Mutating a nanobody against a Chloroflexus glutaredoxin domain-containing protein

Target, a glutaredoxin domain-containing protein from Chloroflexus (possibly a single domain of it): MAWQLTLYSAADCDDTAQTRALLHERQIVFHEHSIDHDPVAEQFVVFINGGYRSTPTLVFAAGRFKLVVTEPTEAELETALQIAAGLPPAH

Starting nanobody, numbered sequentially rather than by an antibody scheme: QVQLVESVGGLVQPGDSLRLSCAASGPTFSRFSFAWFRQVPGKEREFVSHISTNGKTKYADSVEGRFTISRDSAKRTVYLQMNTLAPEDTAAYYCAAERKLSVLNFRIVLDDSWGQGTLVTVSS

A model of the two together, with the target as the first chain:
Amino acid sequence: MAWQLTLYSAADCDDTAQTRALLHERQIVFHEHSIDHDPVAEQFVVFINGGYRSTPTLVFAAGRFKLVVTEPTEAELETALQIAAGLPPAH
Amino acid sequence: QVQLVESVGGLVQPGDSLRLSCAASGPTFSRFSFAWFRQVPGKEREFVSHISTNGKTKYADSVEGRFTISRDSAKRTVYLQMNTLAPEDTAAYYCAAERKLSVLNFRIVLDDSWGQGTLVTVSS
């Protein structure tokens, strides 16, 4: 796997729970950052979403490249996985 | 690679105005979105304002109506006009920049950077 996945989440977000369940069902390894208790994570999410505190926000990181998907549908998540597989490695 | 340099901040009185600038060096200024964040010593950094590549703006509730973000492509500079300053606005102010490729709901971040920060003090 050439990328690492971070799920930025909030406790009272139904879409976050659905996305988390899809990731678990597909056995995708990810790190979860709750923005409710992590101001650095909240700052990041707000910045990449143009000032909006949007969850879930998924970040696939491969070296210095980041693929960001906000509030994905199941189809968008699968497309994101395909795009992420094409990201260049750090070297 | 974009490099960001904020203007010198200042010490001002309540009710005063101050304009911060953030000079962006490097190619393709027009491809960047920009934001201002601030941090009170001992507290978490908080969002202040964002301006998109298209010039659309967003503000934190605490500053909306008092602060204005703008961009000047000719000078490759982003501004934060801060009016009606209060002691609660005392903080280190940071500009940030991001360039990305967007297709539908997908974004690939191509370049991002943060300034070193500049102190604004509003006397109490």
């Amino acid at each position: 796997m050439a990328w690492q996945l971070t799920l930025y989440s909030a406790a009272d977000c139904d879409d976050t729970a659905q996305t988390r369940a899809l990731l678990h069902e597909r056995q995708i390894v990810f790190h979860e950052h709750s923005i409710d208790h992590d101001p650095v994570a909240e700052q990041f999410v707000v910045f990449i979403n143009g000032g909006y505190r949007s969850t879930p926000t998924l970040v696939f990181a491969a070296g210095r490249f980041k693929l960001v998907v906000t509030e994905p549908t199941e189809a968008e998540l699968e497309t994101a996985l395909q795009i992420a597989a094409g990201l260049p490695p750090a070297h | 690679q974009v490099q960001l340099v904020e203007s010198v901040g200042g010490l001002v009185q309540p009710g005063d105005s101050l304009r911060l600038s953030c000079a962006a060096s490097g190619p393709t200024f027009s491809r960047f979105s920009f934001a201002w964040f601030r941090q009170v010593p001992g507290k978490e950094r908080e969002f202040v304002s964002h301006i998109s590549t298209n010039g659309k703006t967003k503000y934190a509730d605490s500053v909306e109506g008092r602060f204005t973000i703008s961009r000047d492509s000719a000078k490759r500079t982003v501004y934060l006009q801060m009016n009606t300053l209060a002691p609660e606005d005392t903080a280190a102010y940071y500009c940030a920049a991001e360039r990305k490729l967007s297709v539908l709901n997908f974004r690939i971040v191509l370049d991002d950077s943060w300034g070193q920060g500049t102190l604004v003090t509003v006397s109490s």

All structures and effects on binding described here come from computation, not from experiment.

1. Q: Binder N105, in CDR3, hydrogen-bonds to target E76 and the backbone of target T70. What does N105→M do?
A: The mutation is predicted to be deleterious, and the starting design remains the current lead. No reliable complex emerges, possibly because methionine cannot replace the amide's hydrogen bonds.

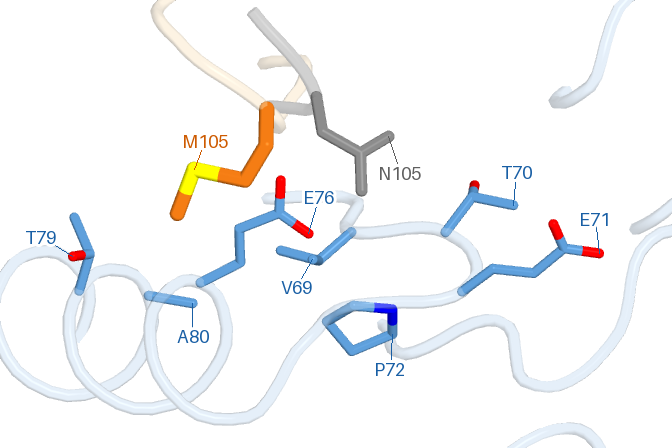
N105→M near target T70 and E76, with the old side chain gray, the new one orange and target residues blue. Only one of the repeated predictions is pictured each time, with dashes for its possible hydrogen bonds; the discussion ignores those that don't recur across predictions.

2. Q: In CDR3, binder R107 hydrogen-bonds to target N49, T70 and the I48 backbone, while the backbones of R107 and V109 pair with target V68 and K66. How do R107→Y and V109→F fare together?
A: They are predicted to be deleterious. The binder's placement becomes uncertain. Aromatic rings may crowd the paired backbones, though neither mutation can be blamed alone.

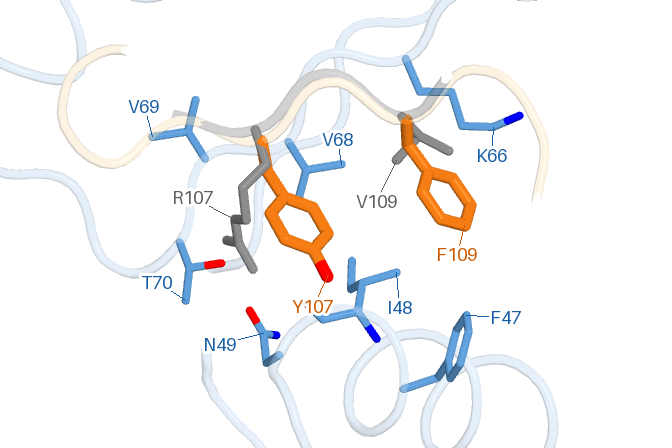
R107→Y and V109→F with target I48, N49, K66, V68 and T70.

3. Q: Binder R107 makes those hydrogen bonds, and D112, also in CDR3, forms a salt bridge with target K66. What follows from R107→A with D112→I?
A: This step is predicted to be beneficial and gives the current lead. A107 keeps only the backbone bond to target V68, and binder N105 loses target E76, but I112 packs against target F44 and F47, and binder I108 gains target F65. The added hydrophobic contact may outweigh the polar losses.

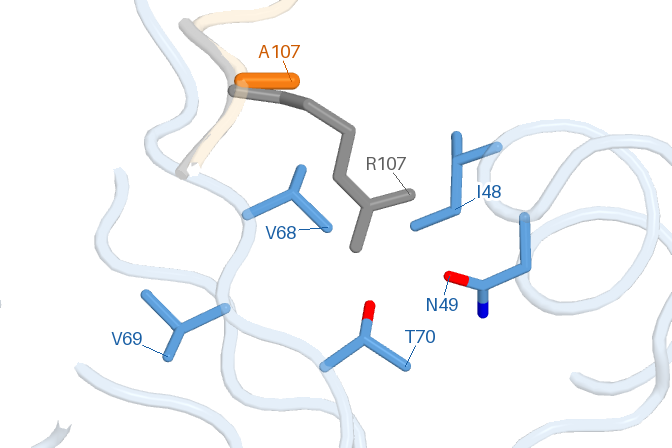
R107→A with target I48, N49, V68 and T70.

4. Q: Binder E98, in CDR3, lies against target F47 and I48. What is the effect of E98→N?
A: The prediction is deleterious. N98 keeps target F47 but loses I48, while binder V109 and D111 gain packing and a salt bridge, respectively, with target K66. In this setting, those gains apparently fail to make up for the shorter side chain.

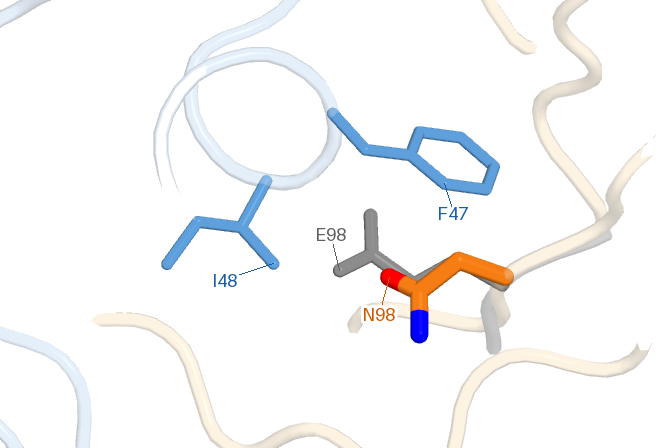
E98→N beside target F47 and I48.

5. Q: Binder F106, in CDR3, sits among target V69, E76, T79, A80 and I83. What happens with F106→T?
A: It is predicted to be strongly deleterious. No dependable binding arrangement is found. Threonine is probably too small to fill the space between the target's strand and helix.

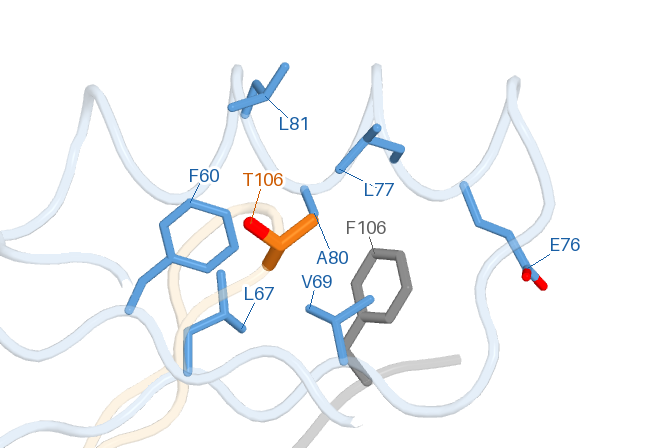
F106→T, laid onto the earlier design's pose, with target L67, V69, E76 and A80.

6. Q: Binder I108, in CDR3, rests on target strand residues F65 and L67. Does I108→L matter?
A: The mutation is predicted to be beneficial and joins the current lead. Leucine touches the same residues, so the contacts do not explain the gain. Its different branching may fit this surface better.

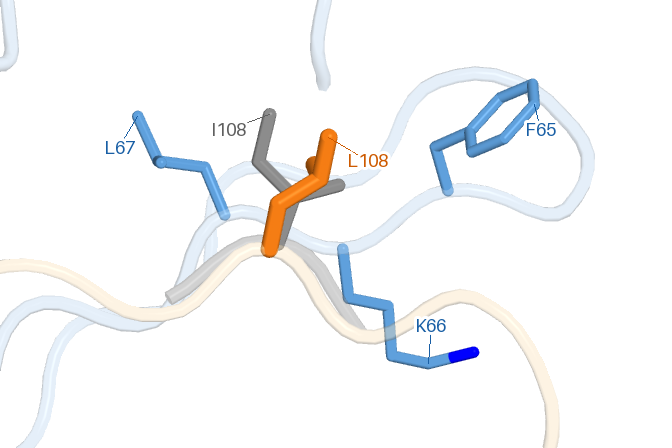
I108→L with target F65, K66 and L67.

7. Q: In the binder's CDR3, A97 grazes target F47, L108 contacts target F65 and L67, and I112 contacts target F44 and F47. What comes of A97→P, L108→F and I112→V?
A: Together they are predicted to be strongly deleterious. The complex cannot be modelled with confidence. Proline might distort the base of the loop, but either change in side-chain size could also contribute.

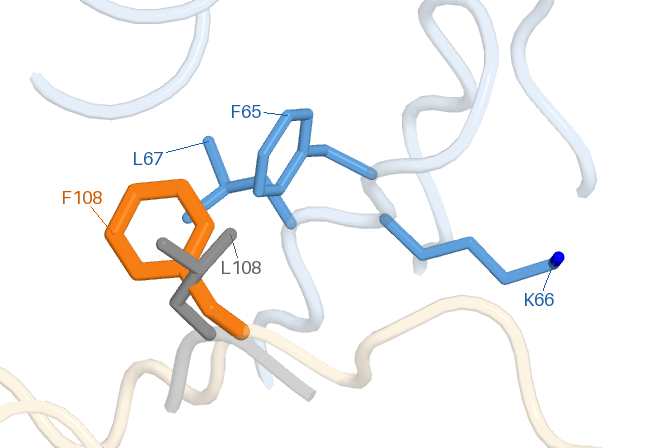
L108→F with target F65, K66 and L67.

8. Q: Binder E98 contacts target F47 and I48, and A107 pairs its backbone with target V68. How does E98→N with A107→R turn out?
A: A strongly deleterious effect is predicted. Although arginine is the starting residue at 107, no trustworthy pose results, leaving no contacts to explain the drop.

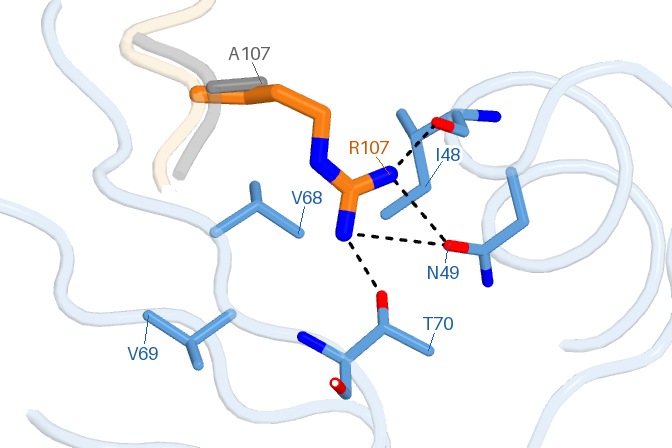
A107→R with target I48, N49, V68 and T70.

9. Q: In the current lead, which now carries L108, binder E98 still touches target F47 and I48. What does E98→N do alone?
A: It is again predicted to be deleterious. N98 loses target I48, and this seems to outweigh binder V109 reaching I48 and binder D111 bridging to target K66. The larger drop in step 8 suggests that A107→R adds harm in that combination.

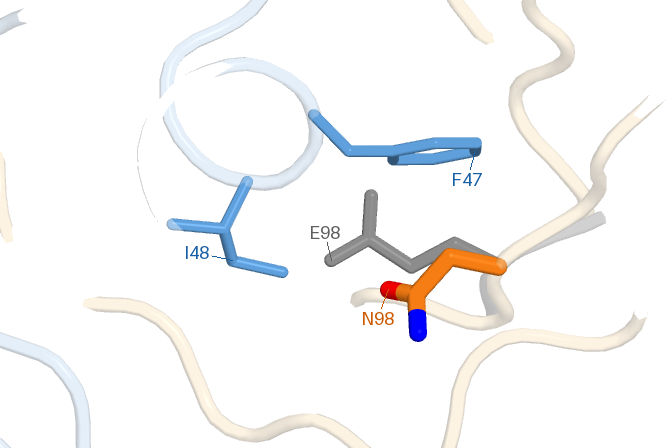
E98→N beside target F47 and I48.

10. Q: Binder A97 only brushes target F47, and L104, also in CDR3, lightly touches target T79 and I83. What about A97→V with L104→I?
A: The pair is predicted to be deleterious. V97 still makes little contact, I104 has no consistent partner, and binder E98 loses target I48. The β-branched side chains may shift the loop without adding useful packing.

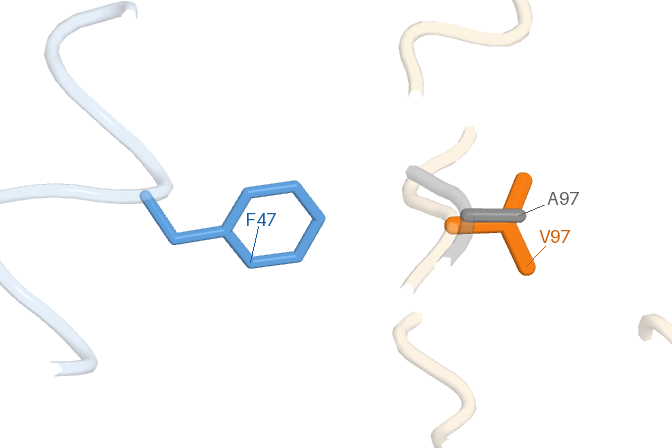
A97→V beside target F47.

11. Q: In CDR3, binder K100 hydrogen-bonds to the target I48 backbone, F106 lies between target V69 and the E76 helix, and A107 pairs with target V68. What do K100→Q, F106→Y and A107→R do?
A: They are predicted to be beneficial, and all enter the current lead. Q100 only grazes target I48, while Y106 keeps the ring's contacts. R107 regains its hydrogen bonds to target N49, T70 and the I48 backbone, and binder N105 engages target T70 and E76. This polar network plausibly helps, but no single mutation can take the credit.

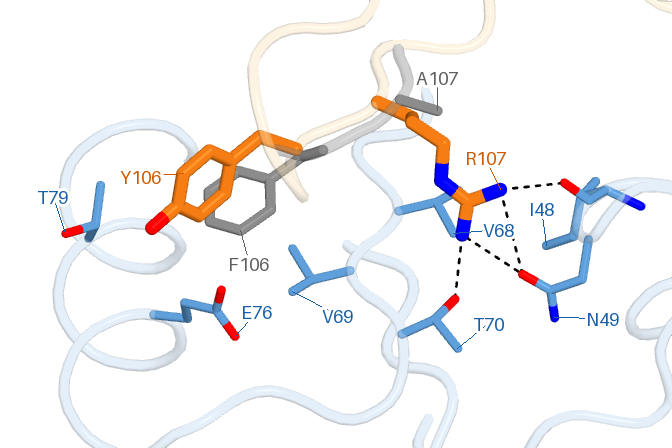
F106→Y and A107→R with target I48, N49, V69, T70 and E76.

12. Q: Binder V109 pairs its backbone with target K66. What does V109→I change?
A: It is predicted to be neutral and is not kept. I109 retains the backbone bond and adds packing against target I48, K66 and V68, so more contact does not by itself mean a better design.

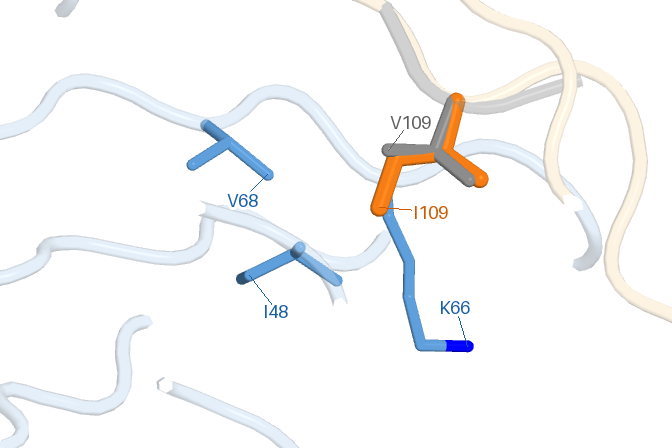
V109→I with target I48, K66 and V68.

13. Q: Binder E98 rests on target F47 and I48, and V109 pairs with target K66. What if E98→N and V109→I come together?
A: The combination is predicted to be beneficial and becomes the current lead. N98 keeps target F47, I109 packs against target F44, I48, K66 and V68, and binder D111 forms a salt bridge with target K66. Isoleucine may cover the surface that asparagine vacates, which would explain why neither helps in the steps that test it alone.

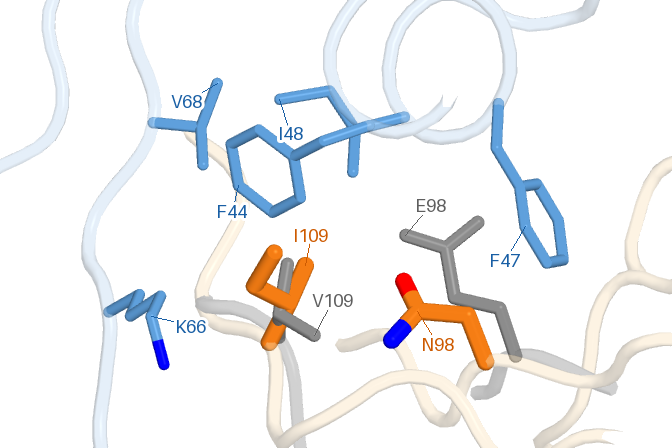
V109→I and E98→N with target F44, F47, I48, K66 and V68.

14. Q: Binder F34, in CDR1, skims target F47, D111 bridges to target K66, and I112 lies on target F44 and F47. How do F34→S, D111→N and I112→L fare?
A: The prediction is strongly deleterious. L112 keeps its partners, but N111 loses the salt bridge and binder I109 stops packing against target F44 and K66. The lost charge may matter, and S34 could also weaken the nanobody's core.

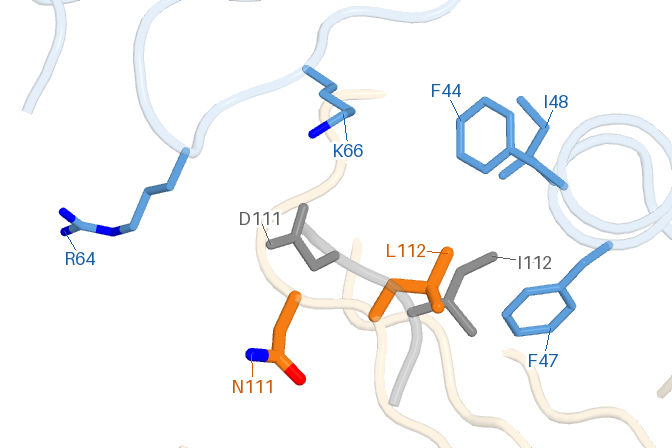
I112→L and D111→N with target F44, F47 and K66.

15. Q: Binder N98 packs against target F47. What is the result of N98→Q?
A: This step is predicted to be deleterious. Q98 adds a hydrogen bond to the target F47 backbone, but binder I109 loses packing with target F44 and K66, and binder D111 loses its salt bridge. The longer side chain may displace these neighbours.

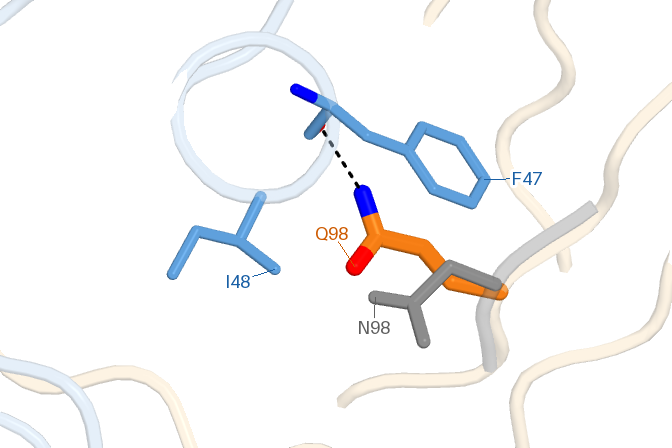
N98→Q beside target F47 and I48.

16. Q: Binder A35, in CDR1, contacts target F47, and I112 spans target F44 and F47. What happens with A35→S and I112→F?
A: They are predicted to be strongly deleterious. Both new residues touch target F47, but binder H50 no longer does. Binder F112 and I109 miss target F44, and the D111 salt bridge disappears. A bulky ring, a hydroxyl in a nonpolar spot, or both may upset the fit.

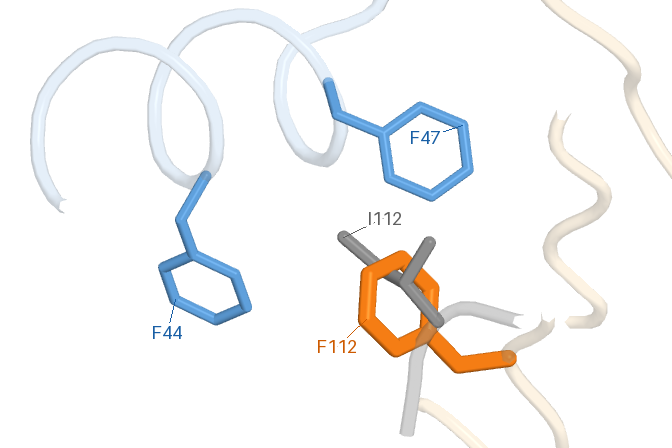
I112→F with target F44 and F47.

17. Q: Binder N54, in CDR2, has no lasting contact with the target. What does N54→A do?
A: A neutral effect is predicted, and the current lead stands. A54 also stays clear of the target, which probably explains the tolerance.

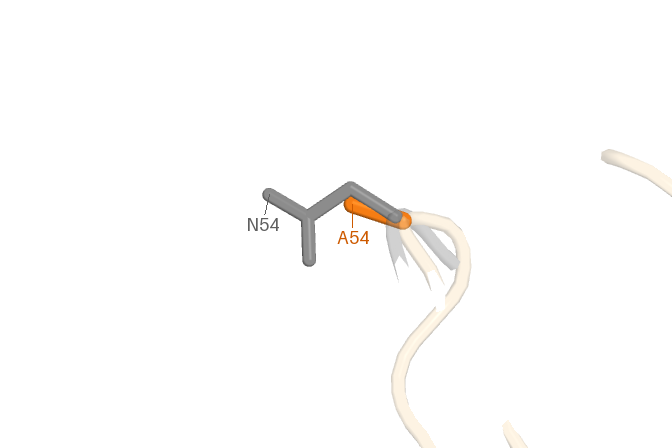
N54→A, with no target residue close enough to draw.

18. Q: Binder S33 (CDR1) grazes target F47, H50 (CDR2) contacts target F47 and G50, and Y106 lies between target V69 and the E76 helix. What follows from S33→E, H50→Q and Y106→G?
A: The set is predicted to be strongly deleterious. The binder has no well-defined placement. Losing the ring at 106 is a likely cause, as in step 5, though the other mutations may contribute.

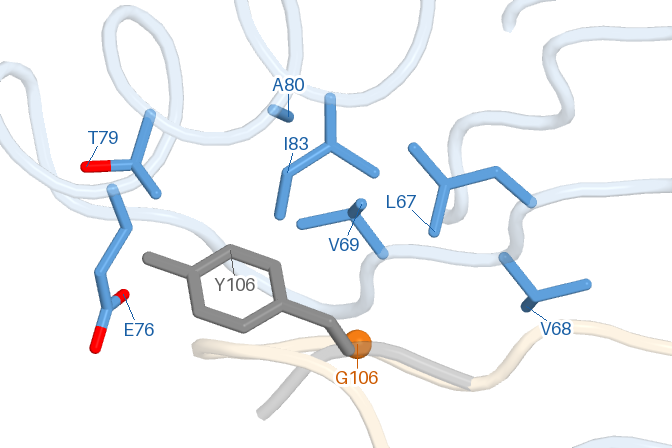
Y106→G with target V69, E76, T79, A80 and I83.

19. Q: Binder R107 hydrogen-bonds to target I48, N49 and T70, and L108 rests on target F65 and L67. How do R107→K and L108→S turn out?
A: They are predicted to be strongly deleterious. No convincing complex is obtained. Serine gives up hydrophobic packing and lysine may not reproduce arginine's bonds, but their effects cannot be separated.

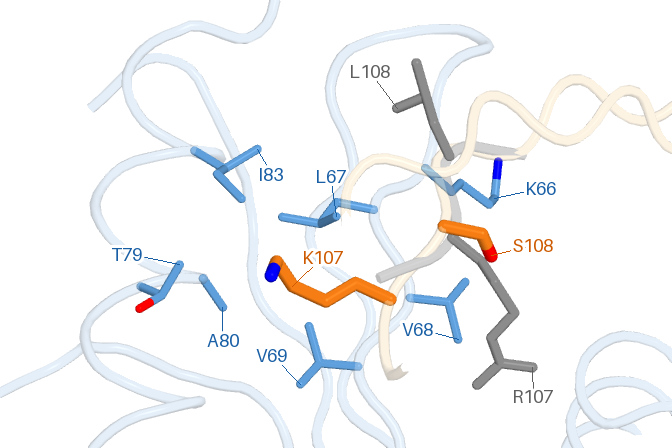
R107→K and L108→S with target K66, L67, V68 and V69.

The best design is the lead from step 13, which carries E98→N, K100→Q, F106→Y, I108→L, V109→I and D112→I. It is predicted to be far better than the start, and its interface is modelled with confidence.

Final sequence: QVQLVESVGGLVQPGDSLRLSCAASGPTFSRFSFAWFRQVPGKEREFVSHISTNGKTKYADSVEGRFTISRDSAKRTVYLQMNTLAPEDTAAYYCAANRQLSVLNYRLILDISWGQGTLVTVSS

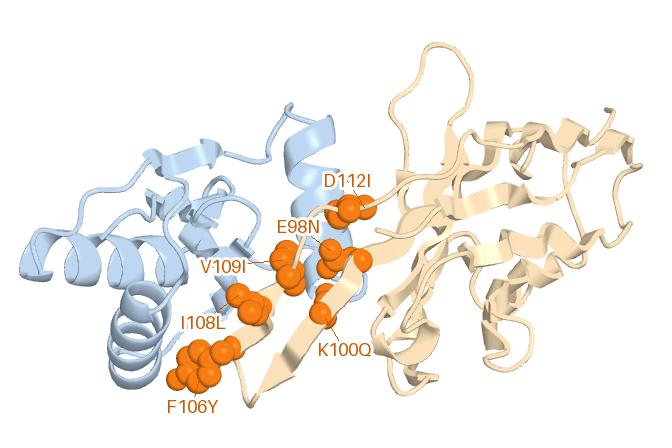
The final complex, with the target pale blue, the binder pale orange and side chains that differ from the start shown as orange spheres.

Against this target, the predictions favor a CDR3 that pairs its backbone with target K66 and V68 and packs hydrophobic side chains around that strand. On the binder, this means an aromatic ring at 106 between target V69 and the E76 helix, leucine at 108 against target F65 and L67, and isoleucines at 109 and 112 against the helix bearing target F44, F47 and I48. Binder A35, F37, H50 and A96 complete the surroundings of target F47.

Among the binder's polar residues, the predictions favor N105 facing target T70 and E76, and an acidic D111 near target K66. Other preferences depend on context. Binder N98 helps only in the design that also has I109. Binder R107 hydrogen-bonds to target I48, N49 and T70, yet beneficial steps include both its removal and its return.

The predictions argue against small residues at binder 106, methionine at 105 and glutamine at 98. Proline at 97, serine at 108 and phenylalanine at 108, 109 or 112 also look risky, although each appears only alongside other mutations.